How does a small protein grip a surface where greasy side chains lie among polar ones that are content to stay in water? This site on rubrerythrin from Bacillales poses that problem, with methionine, leucine and alanine interspersed with glutamine and lysine across several helices and loops. We compare a series of variants of a 70-residue minibinder, each made from the best design so far, called the baseline. However reasonable they seem, all structures and binding effects here are computed, not measured.

Target sequence: MYSINQEEMKQFLADLQHAINGEYSAVECYGKMAGLASNQKEQEQILEIRQDEKKHLQQFMQIYAALTGKQYQPKITEECPANYRLALLAAFEDEQNTTDFYHELADRAPQAQIRKLFRRAAADEQHHAVWFLSYLTIR

Starting binder: DEELDGMTDEQKAGAFQAFFALLDELVEEGGDDFDFLTYAFDENGELTPALRAFRRRAKQIQEERAAAAQ

Backbone model:
């Protein structure tokens, strides 16, 4: 019984680290993407999306610190293409995958407030994916 | 913090479980308006004294449960 719980808790902390790295990578990449945006409306929306990623990053790092007493040092784990349209495509795919990942984290989260936080983050990521898709399809 | 660094994976999991059990109790007592991250972190992003006490209590519970299981 406890050994199953131990592996689940260990996996949850590892997944939280992966989420932190993904958010950190997105904050860096979306800043670069905003500098490449083709017009002011796209730039402003990408910067607004980046603010959501900063909020997620802060929340996830706070959960990690509250649970472990340690400040996790985020790492860049995803490539940010230098070409704007390739970056939009990568961002769209990453947001879709991250949506699924955050729902899976919520499914395994052992506490209701943490579960709710991941559900809200998943909803944000899905909304971001729609914005990125719109820029890929509209000129 | 230092409390987790000297612990086995089993001890860490036990402390983690105690942490969530205590958090569930706080949420029940605080009702719908309770927000853990606001409770745990001040406006500068620093751990509150309340969270530090909360974490110490979670470790105490883990230690008591581990001792009782011997």
């Amino acid at each position: 019984m406890y050994s199953i719980n131990q592996e689940e808790m260990k996996q949850f902390l590892a997944d939280l680290q992966h989420a932190i790295n993904g958010e950190y990578s997105a904050v860096e990449c979306y800043g670069k993407m905003a500098g490449l945006a083709s017009n002011q409306k796209e730039q402003e929306q990408i910067l607004e999306i980046r603010q959501d990623e900063k909020k997620h990053l802060q929340q996830f790092m706070q959960i990690y610190a509250a649970l472990t007493g340690k400040q996790y040092q985020p790492k860049i784990t995803e490539e940010c293409p230098a070409n704007y349209r390739l970056a939009l495509l990568a961002a769209f795919e990453d947001e879709q995958n991250t949506t699924d990942f955050y729902h899976e984290l919520a499914d395994r989260a052992p506490q209701a407030q943490i579960r709710k936080l991941f559900r809200r983050a998943a909803a944000d990521e899905q909304h971001h994916a729609v914005w990125f898709l719109s820029y890929l399809t509209i000129r | 913090d230092e409390e987790l660094d000297g612990m086995t994976d089993e001890q860490k999991a036990g402390a983690f479980q105690a942490f969530f059990a205590l958090l569930d109790e706080l949420v029940e007592e605080g009702g719908d308006d309770f927000d853990f991250l606001t409770y745990a972190f001040d406006e500068n992003g620093e751990l509150t004294p309340a969270l530090r006490a909360f974490r110490r209590r979670a470790k105490q519970i883990q230690e008591e449960r581990a001792a009782a299981a011997q």

What happens in round one, when binder Leu23, in the first helix, is mutated to Glu?

Prediction: The mutation is expected to reduce affinity. Leu23 rests against target Gln111, whereas the Glu variant cannot be placed reliably on the target. Partly burying a charge may be too costly, and Leu23 stays.

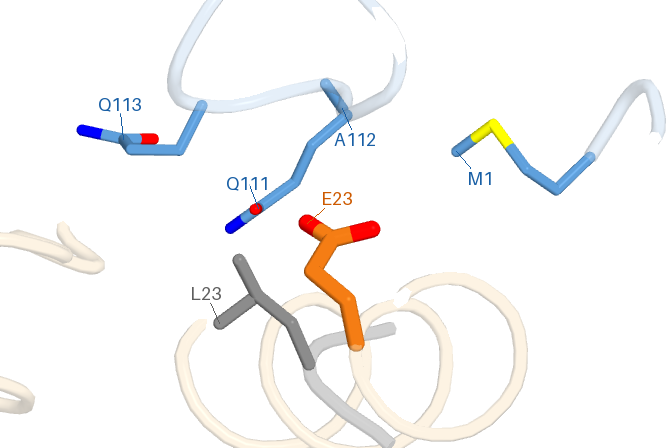
Leu23 to Glu near target Gln111 and Gln113, with the old side chain gray, the new one orange and target residues blue. Here and below, any dashes link polar atoms that lie close in one sampled model; the description keeps to bonds found in a majority of the models.

What about Leu4 to His, in the binder's opening loop?

Prediction: Predicted affinity is essentially unchanged, and the baseline stands. Leu4 lies against target Thr68, while His finds no lasting partner, suggesting that this contact contributes little.

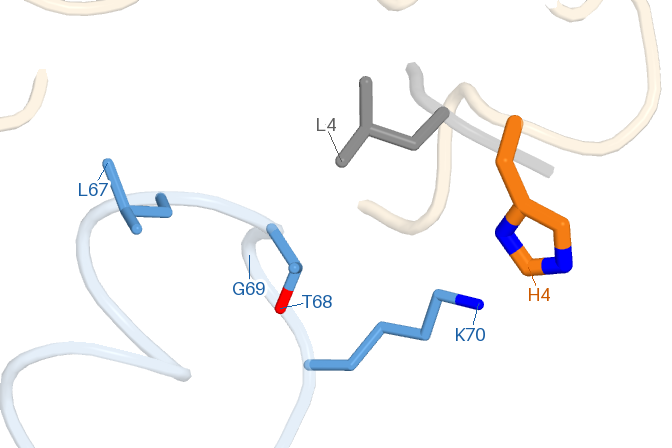
Leu4 to His beside target Leu67, Thr68, Gly69 and Lys70.

How does the first helix take an added hydroxyl, with Phe16 to Tyr?

Prediction: Predicted binding is stronger, and Tyr16 enters the baseline. Both rings sit against target Met9, Leu13 and Leu67, so the contacts alone do not explain the gain.

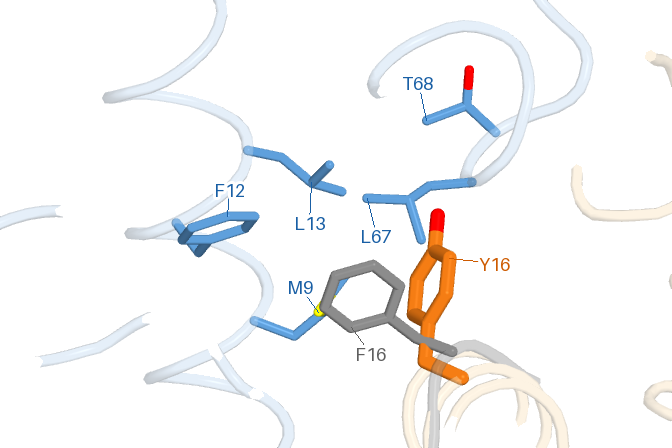
Phe16 to Tyr among target Met9, Phe12, Leu13 and Leu67.

What follows from pairing Leu4 to Ile in the opening loop with Phe19 to Val in the first helix?

Prediction: Predicted affinity falls sharply, and neither mutation is kept. In the baseline, Phe19 covers target Ala66 and Leu67, while Leu4 only grazes target Leu67 and Thr68. The variant has no dependable binding arrangement. Losing the large ring is the likelier cause, but this round cannot separate the two.

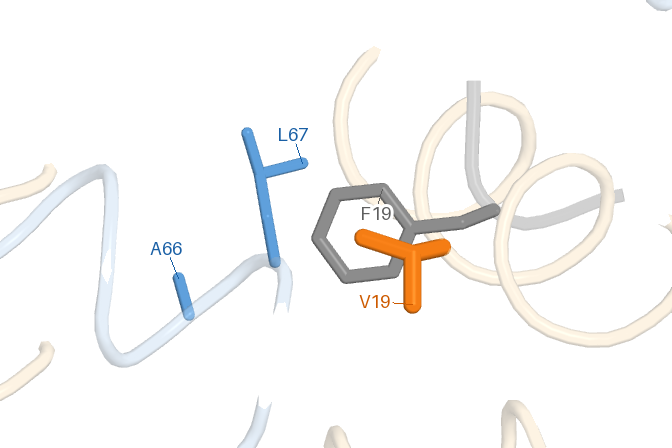
Phe19 to Val beside target Ala66 and Leu67.

Does side-chain branching matter when binder Leu23 is mutated to Ile?

Prediction: Predicted affinity is lower, so Leu remains. Either residue meets target Gln111, but nearby binder Phe20 trades target Ile4 for Tyr2. Since Glu and Ile both trail Leu, the position may depend on shape as well as hydrophobicity.

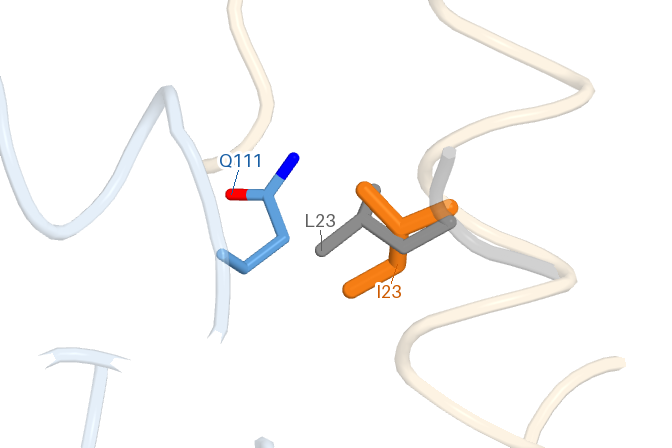
Leu23 to Ile next to target Gln111.

What does a larger side chain do in the first helix, with Ala13 to Leu?

Prediction: Predicted affinity rises greatly, and the mutation is carried forward. Ala reaches only target Gln6, whereas Leu spans target Ile4, Asn5, Gln6 and Met9. The added burial probably outweighs what is lost: hydrogen bonds from binder Glu10 to target Gln6 and from binder Arg55 to target Thr68, and the contact of binder Phe20 with target Ile4.

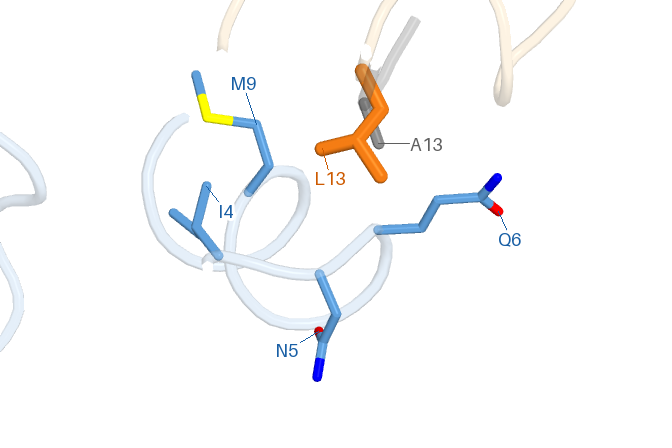
Ala13 to Leu with target Ile4, Asn5, Gln6 and Met9.

And Phe20 to Leu, two turns along the same helix?

Prediction: Predicted binding is much weaker, and Phe20 stays. Its ring links target Tyr2, Met9 and Leu67 with Pro110 and Gln111, but Leu retains only the latter pair. Binder Leu13 also loses target Ile4, although binder Arg55 regains its bond to the target Thr68 backbone. Leu seems too small to bridge these separate stretches of the target.

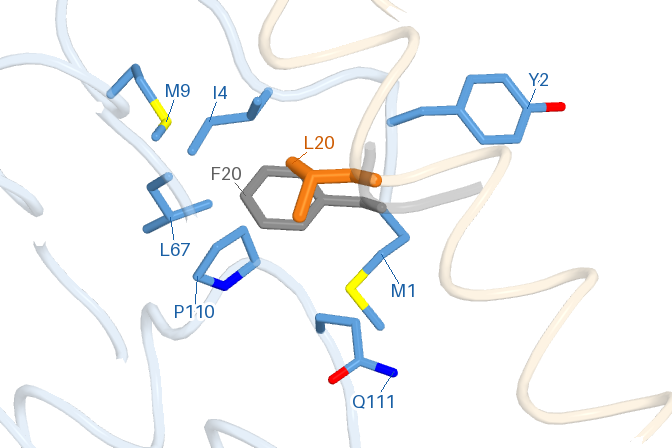
Phe20 to Leu among target Tyr2, Met9, Leu67, Pro110 and Gln111.

What if the binder's first side chain loses its charge, with Asp1 to Asn?

Prediction: Predicted affinity holds steady, as does the baseline. Asp1 makes a backbone-to-backbone hydrogen bond with target Gly69, and Asn has no persistent contact. A bond at a mobile chain end may be worth little.

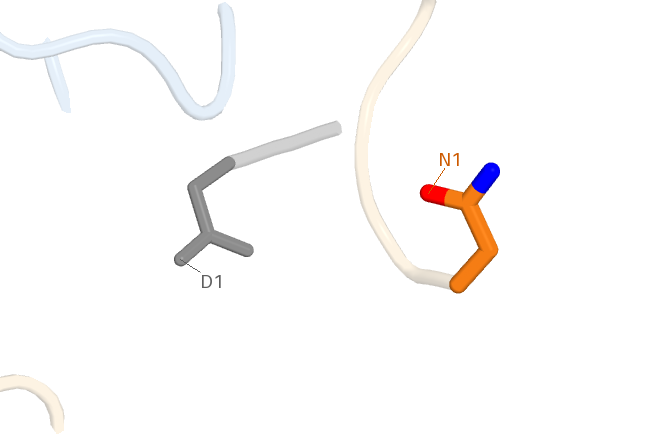
Asp1 to Asn, with the old binder overlaid on the new pose and no target residue close enough to draw.

How does the same exchange fare in the first helix, as Asp9 to Asn?

Prediction: Little change in affinity is expected, and Asp9 is retained. In this comparison, acid and amide alike merely brush target Gln6.

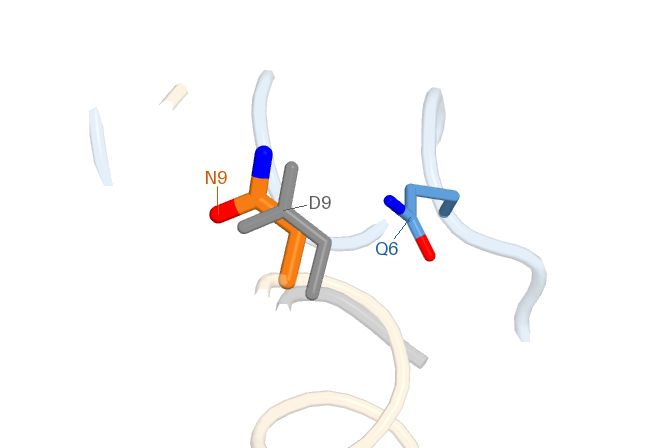
Asp9 to Asn near target Gln6.

What comes of Leu47 to Phe, in the loop between the binder's second and third helices?

Prediction: This mutation is expected to enhance affinity, and it joins the baseline. Leu47 has no consistent partner, but Phe reaches target Ala65. That small alanine plausibly leaves room for a ring to lie against the target helix.

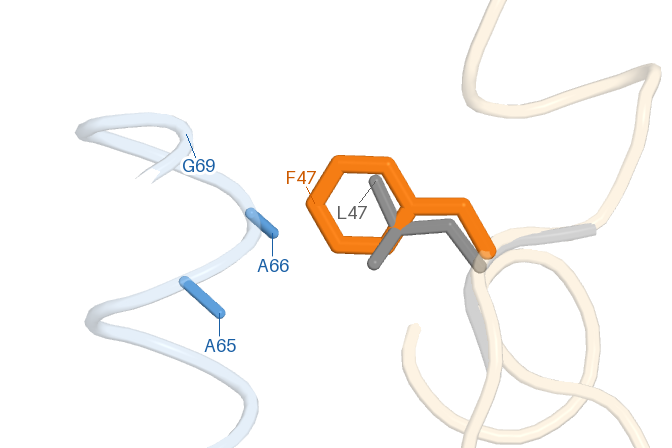
Leu47 to Phe beside target Ala65, Ala66 and Gly69.

What about a ring in the third helix, with Leu51 to Tyr?

Prediction: Predicted affinity falls, so Leu51 stays. Tyr keeps the contact with target Ala66 and adds a hydrogen bond to its backbone. Binder Phe34 and Phe36 gain packing against target Gln113, and binder Phe47 against Ala66. However, binder Leu13 loses target Met9, and binder Phe19 loses target Ala66. The lost hydrophobic contacts may matter more than the additions.

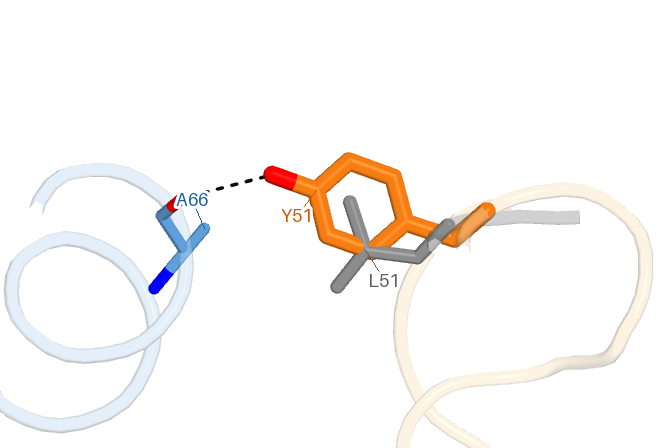
Leu51 to Tyr next to target Ala66.

What happens when Phe20 to Leu is combined with Phe34 to Val, in the loop before the second helix?

Prediction: Predicted affinity is far lower, and both are set aside. In the baseline, Phe20 nestles among its target partners, here including Ile114, and the Phe34 backbone hydrogen-bonds to target Gln113. No trustworthy complex emerges for the variant. Leu20 alone is already very costly, so the role of Val34 is unresolved.

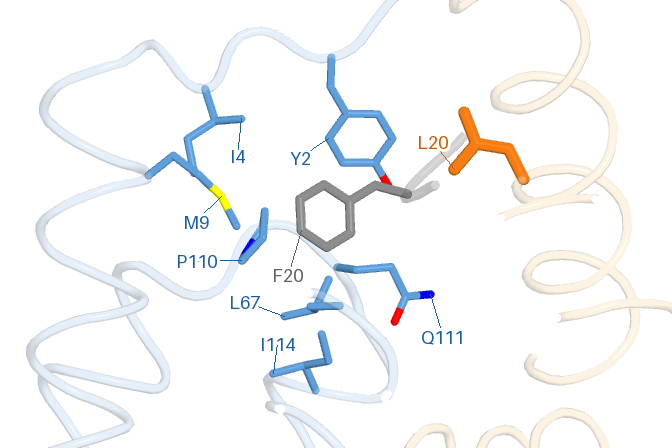
Phe20 to Leu, with the variant overlaid on the earlier pose, near target Tyr2, Met9, Leu67, Pro110 and Ile114.

How does the first helix respond to Tyr16 to Arg together with Asp24 to Ala?

Prediction: The pair is expected to reduce affinity severely and is dropped. Tyr16 covers target Met9, Leu13 and Leu67, while Asp24 hydrogen-bonds to target Tyr2 and Gln111. With both replaced, the binder's placement becomes uncertain. A charge on that greasy patch is a plausible cause, though losing Asp24 may contribute.

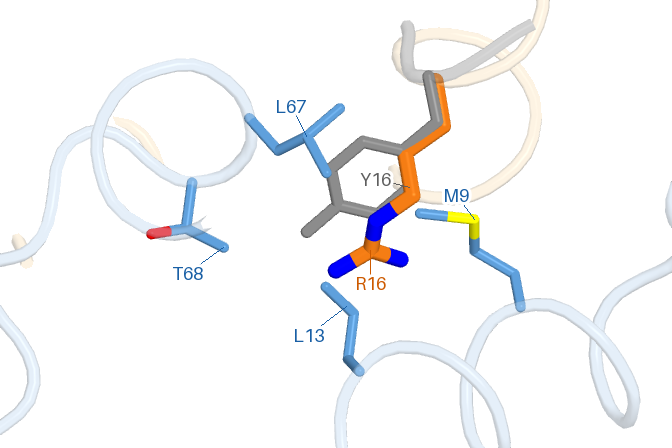
Tyr16 to Arg, with the variant overlaid on the earlier pose, near target Met9, Leu13, Leu67 and Thr68.

What does reversing a charge do, with binder Asp1 to Arg?

Prediction: Predicted binding is comparable, and Asp1 remains. The contact with target Gly69 disappears, Arg settles on nothing, and binder Lys12 approaches the similarly charged target Lys70. This edge of the interface appears tolerant.

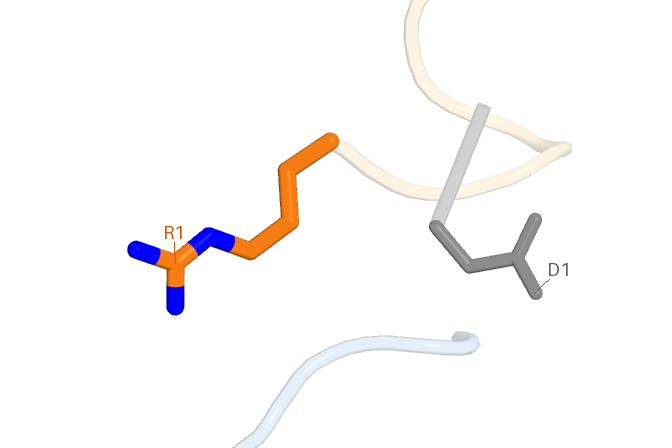
Asp1 to Arg, with the old binder overlaid on the new pose and no target residue within drawing range.

How does a bigger ring compare, with binder Phe20 to Trp?

Prediction: Predicted affinity is about level, so Phe20 is kept. Trp preserves target Tyr2, Leu67, Pro110, Gln111 and Ile114 as partners and exchanges Met9 for Phe12. Taken with the Leu result, this suggests that a broad aromatic side chain is needed, but further bulk adds little.

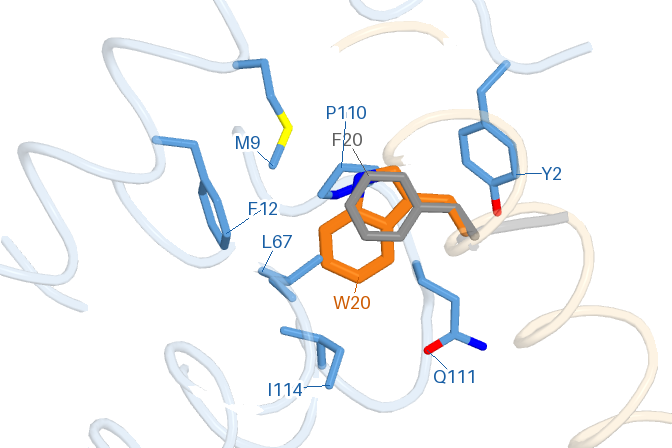
Phe20 to Trp among target Tyr2, Met9, Phe12, Leu67, Pro110 and Ile114.

What about a longer, neutral side chain, with binder Asp9 to Gln?

Prediction: No appreciable shift in affinity is predicted, and the baseline holds. Here Asp9 forms a salt bridge with target Lys10, while Gln only skims target Gln6. Competition from water may leave that charge pair with little net value.

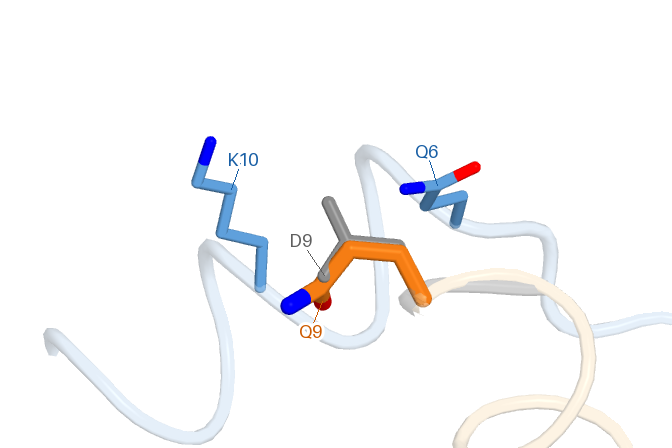
Asp9 to Gln near target Gln6 and Lys10.

What results from Glu3 to Ser in the opening loop plus Ala15 to Phe in the first helix?

Prediction: Predicted affinity is higher, and both enter the baseline. Neither old residue has a stable target contact. Ser3 now lightly meets target Thr68, Gly69 and Lys70, and Phe15 just reaches target Leu67. Binder Phe47 gains target Ala66, while binder Asp24 loses target Tyr2. Better coverage of this target helix end may help, but neither mutation can be credited alone.

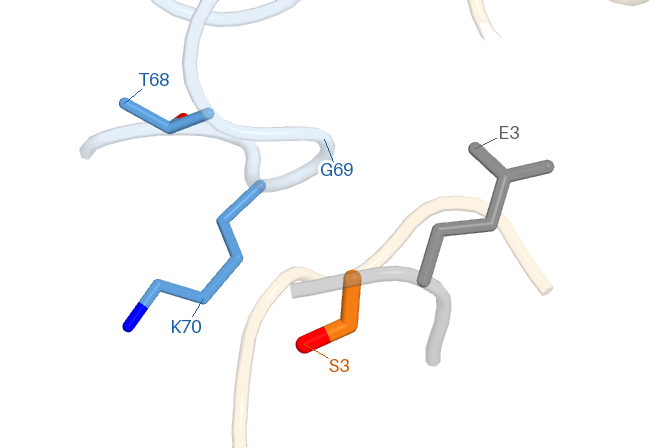
Glu3 to Ser, with the old binder overlaid on the new pose, near target Thr68, Gly69 and Lys70.

What if a side chain is removed late in the first helix, with Val27 to Gly?

Prediction: Predicted binding is much the same, and Val27 stays. Target Gln113 loses its contact with Val27 and its hydrogen bond to the binder Phe34 backbone. Meanwhile, binder Leu23 reaches Gln113, and binder Gln17 bonds to the target Tyr2 backbone, perhaps compensating.

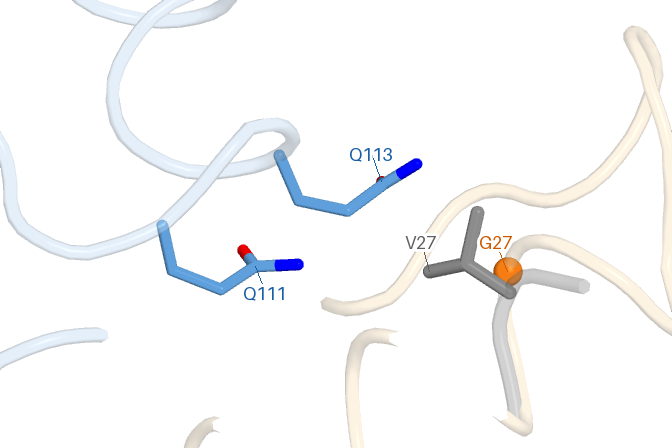
Val27 to Gly beside target Gln111 and Gln113.

The best design overall carries Glu3 to Ser, Ala13 to Leu, Ala15 to Phe, Phe16 to Tyr and Leu47 to Phe. Its interface is modelled with confidence, and its predicted binding is far stronger than that of the start.

Final binder: DESLDGMTDEQKLGFYQAFFALLDELVEEGGDDFDFLTYAFDENGEFTPALRAFRRRAKQIQEERAAAAQ

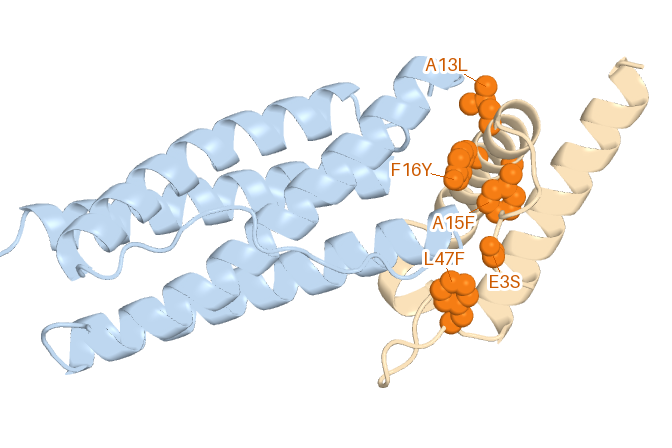
The whole final complex, with the target pale blue, the binder pale orange and side chains that differ from the start as orange spheres.

So what does this target want from a binder? The predictions favor a largely hydrophobic face on the first helix: Leu13 against target Ile4 to Gln6 and Met9, Tyr16 over target Met9, Leu13 and Leu67, a broad aromatic at position 20, and Leu23 beside target Gln111. Around target Ala65 to Leu67, they favor binder Phe47, Leu51 and probably Phe19, with Ser3 and Phe15 supported only as a pair. Binder positions 1, 4, 9 and 27 tolerate the single mutations tried. The predictions argue against shrinking position 20, putting Glu or Ile at 23 or placing Tyr at 51 and, less certainly, against a small residue at 19 or a charge at 16. On this surface, they reward well-fitted nonpolar packing more consistently than hydrogen bonds or salt bridges.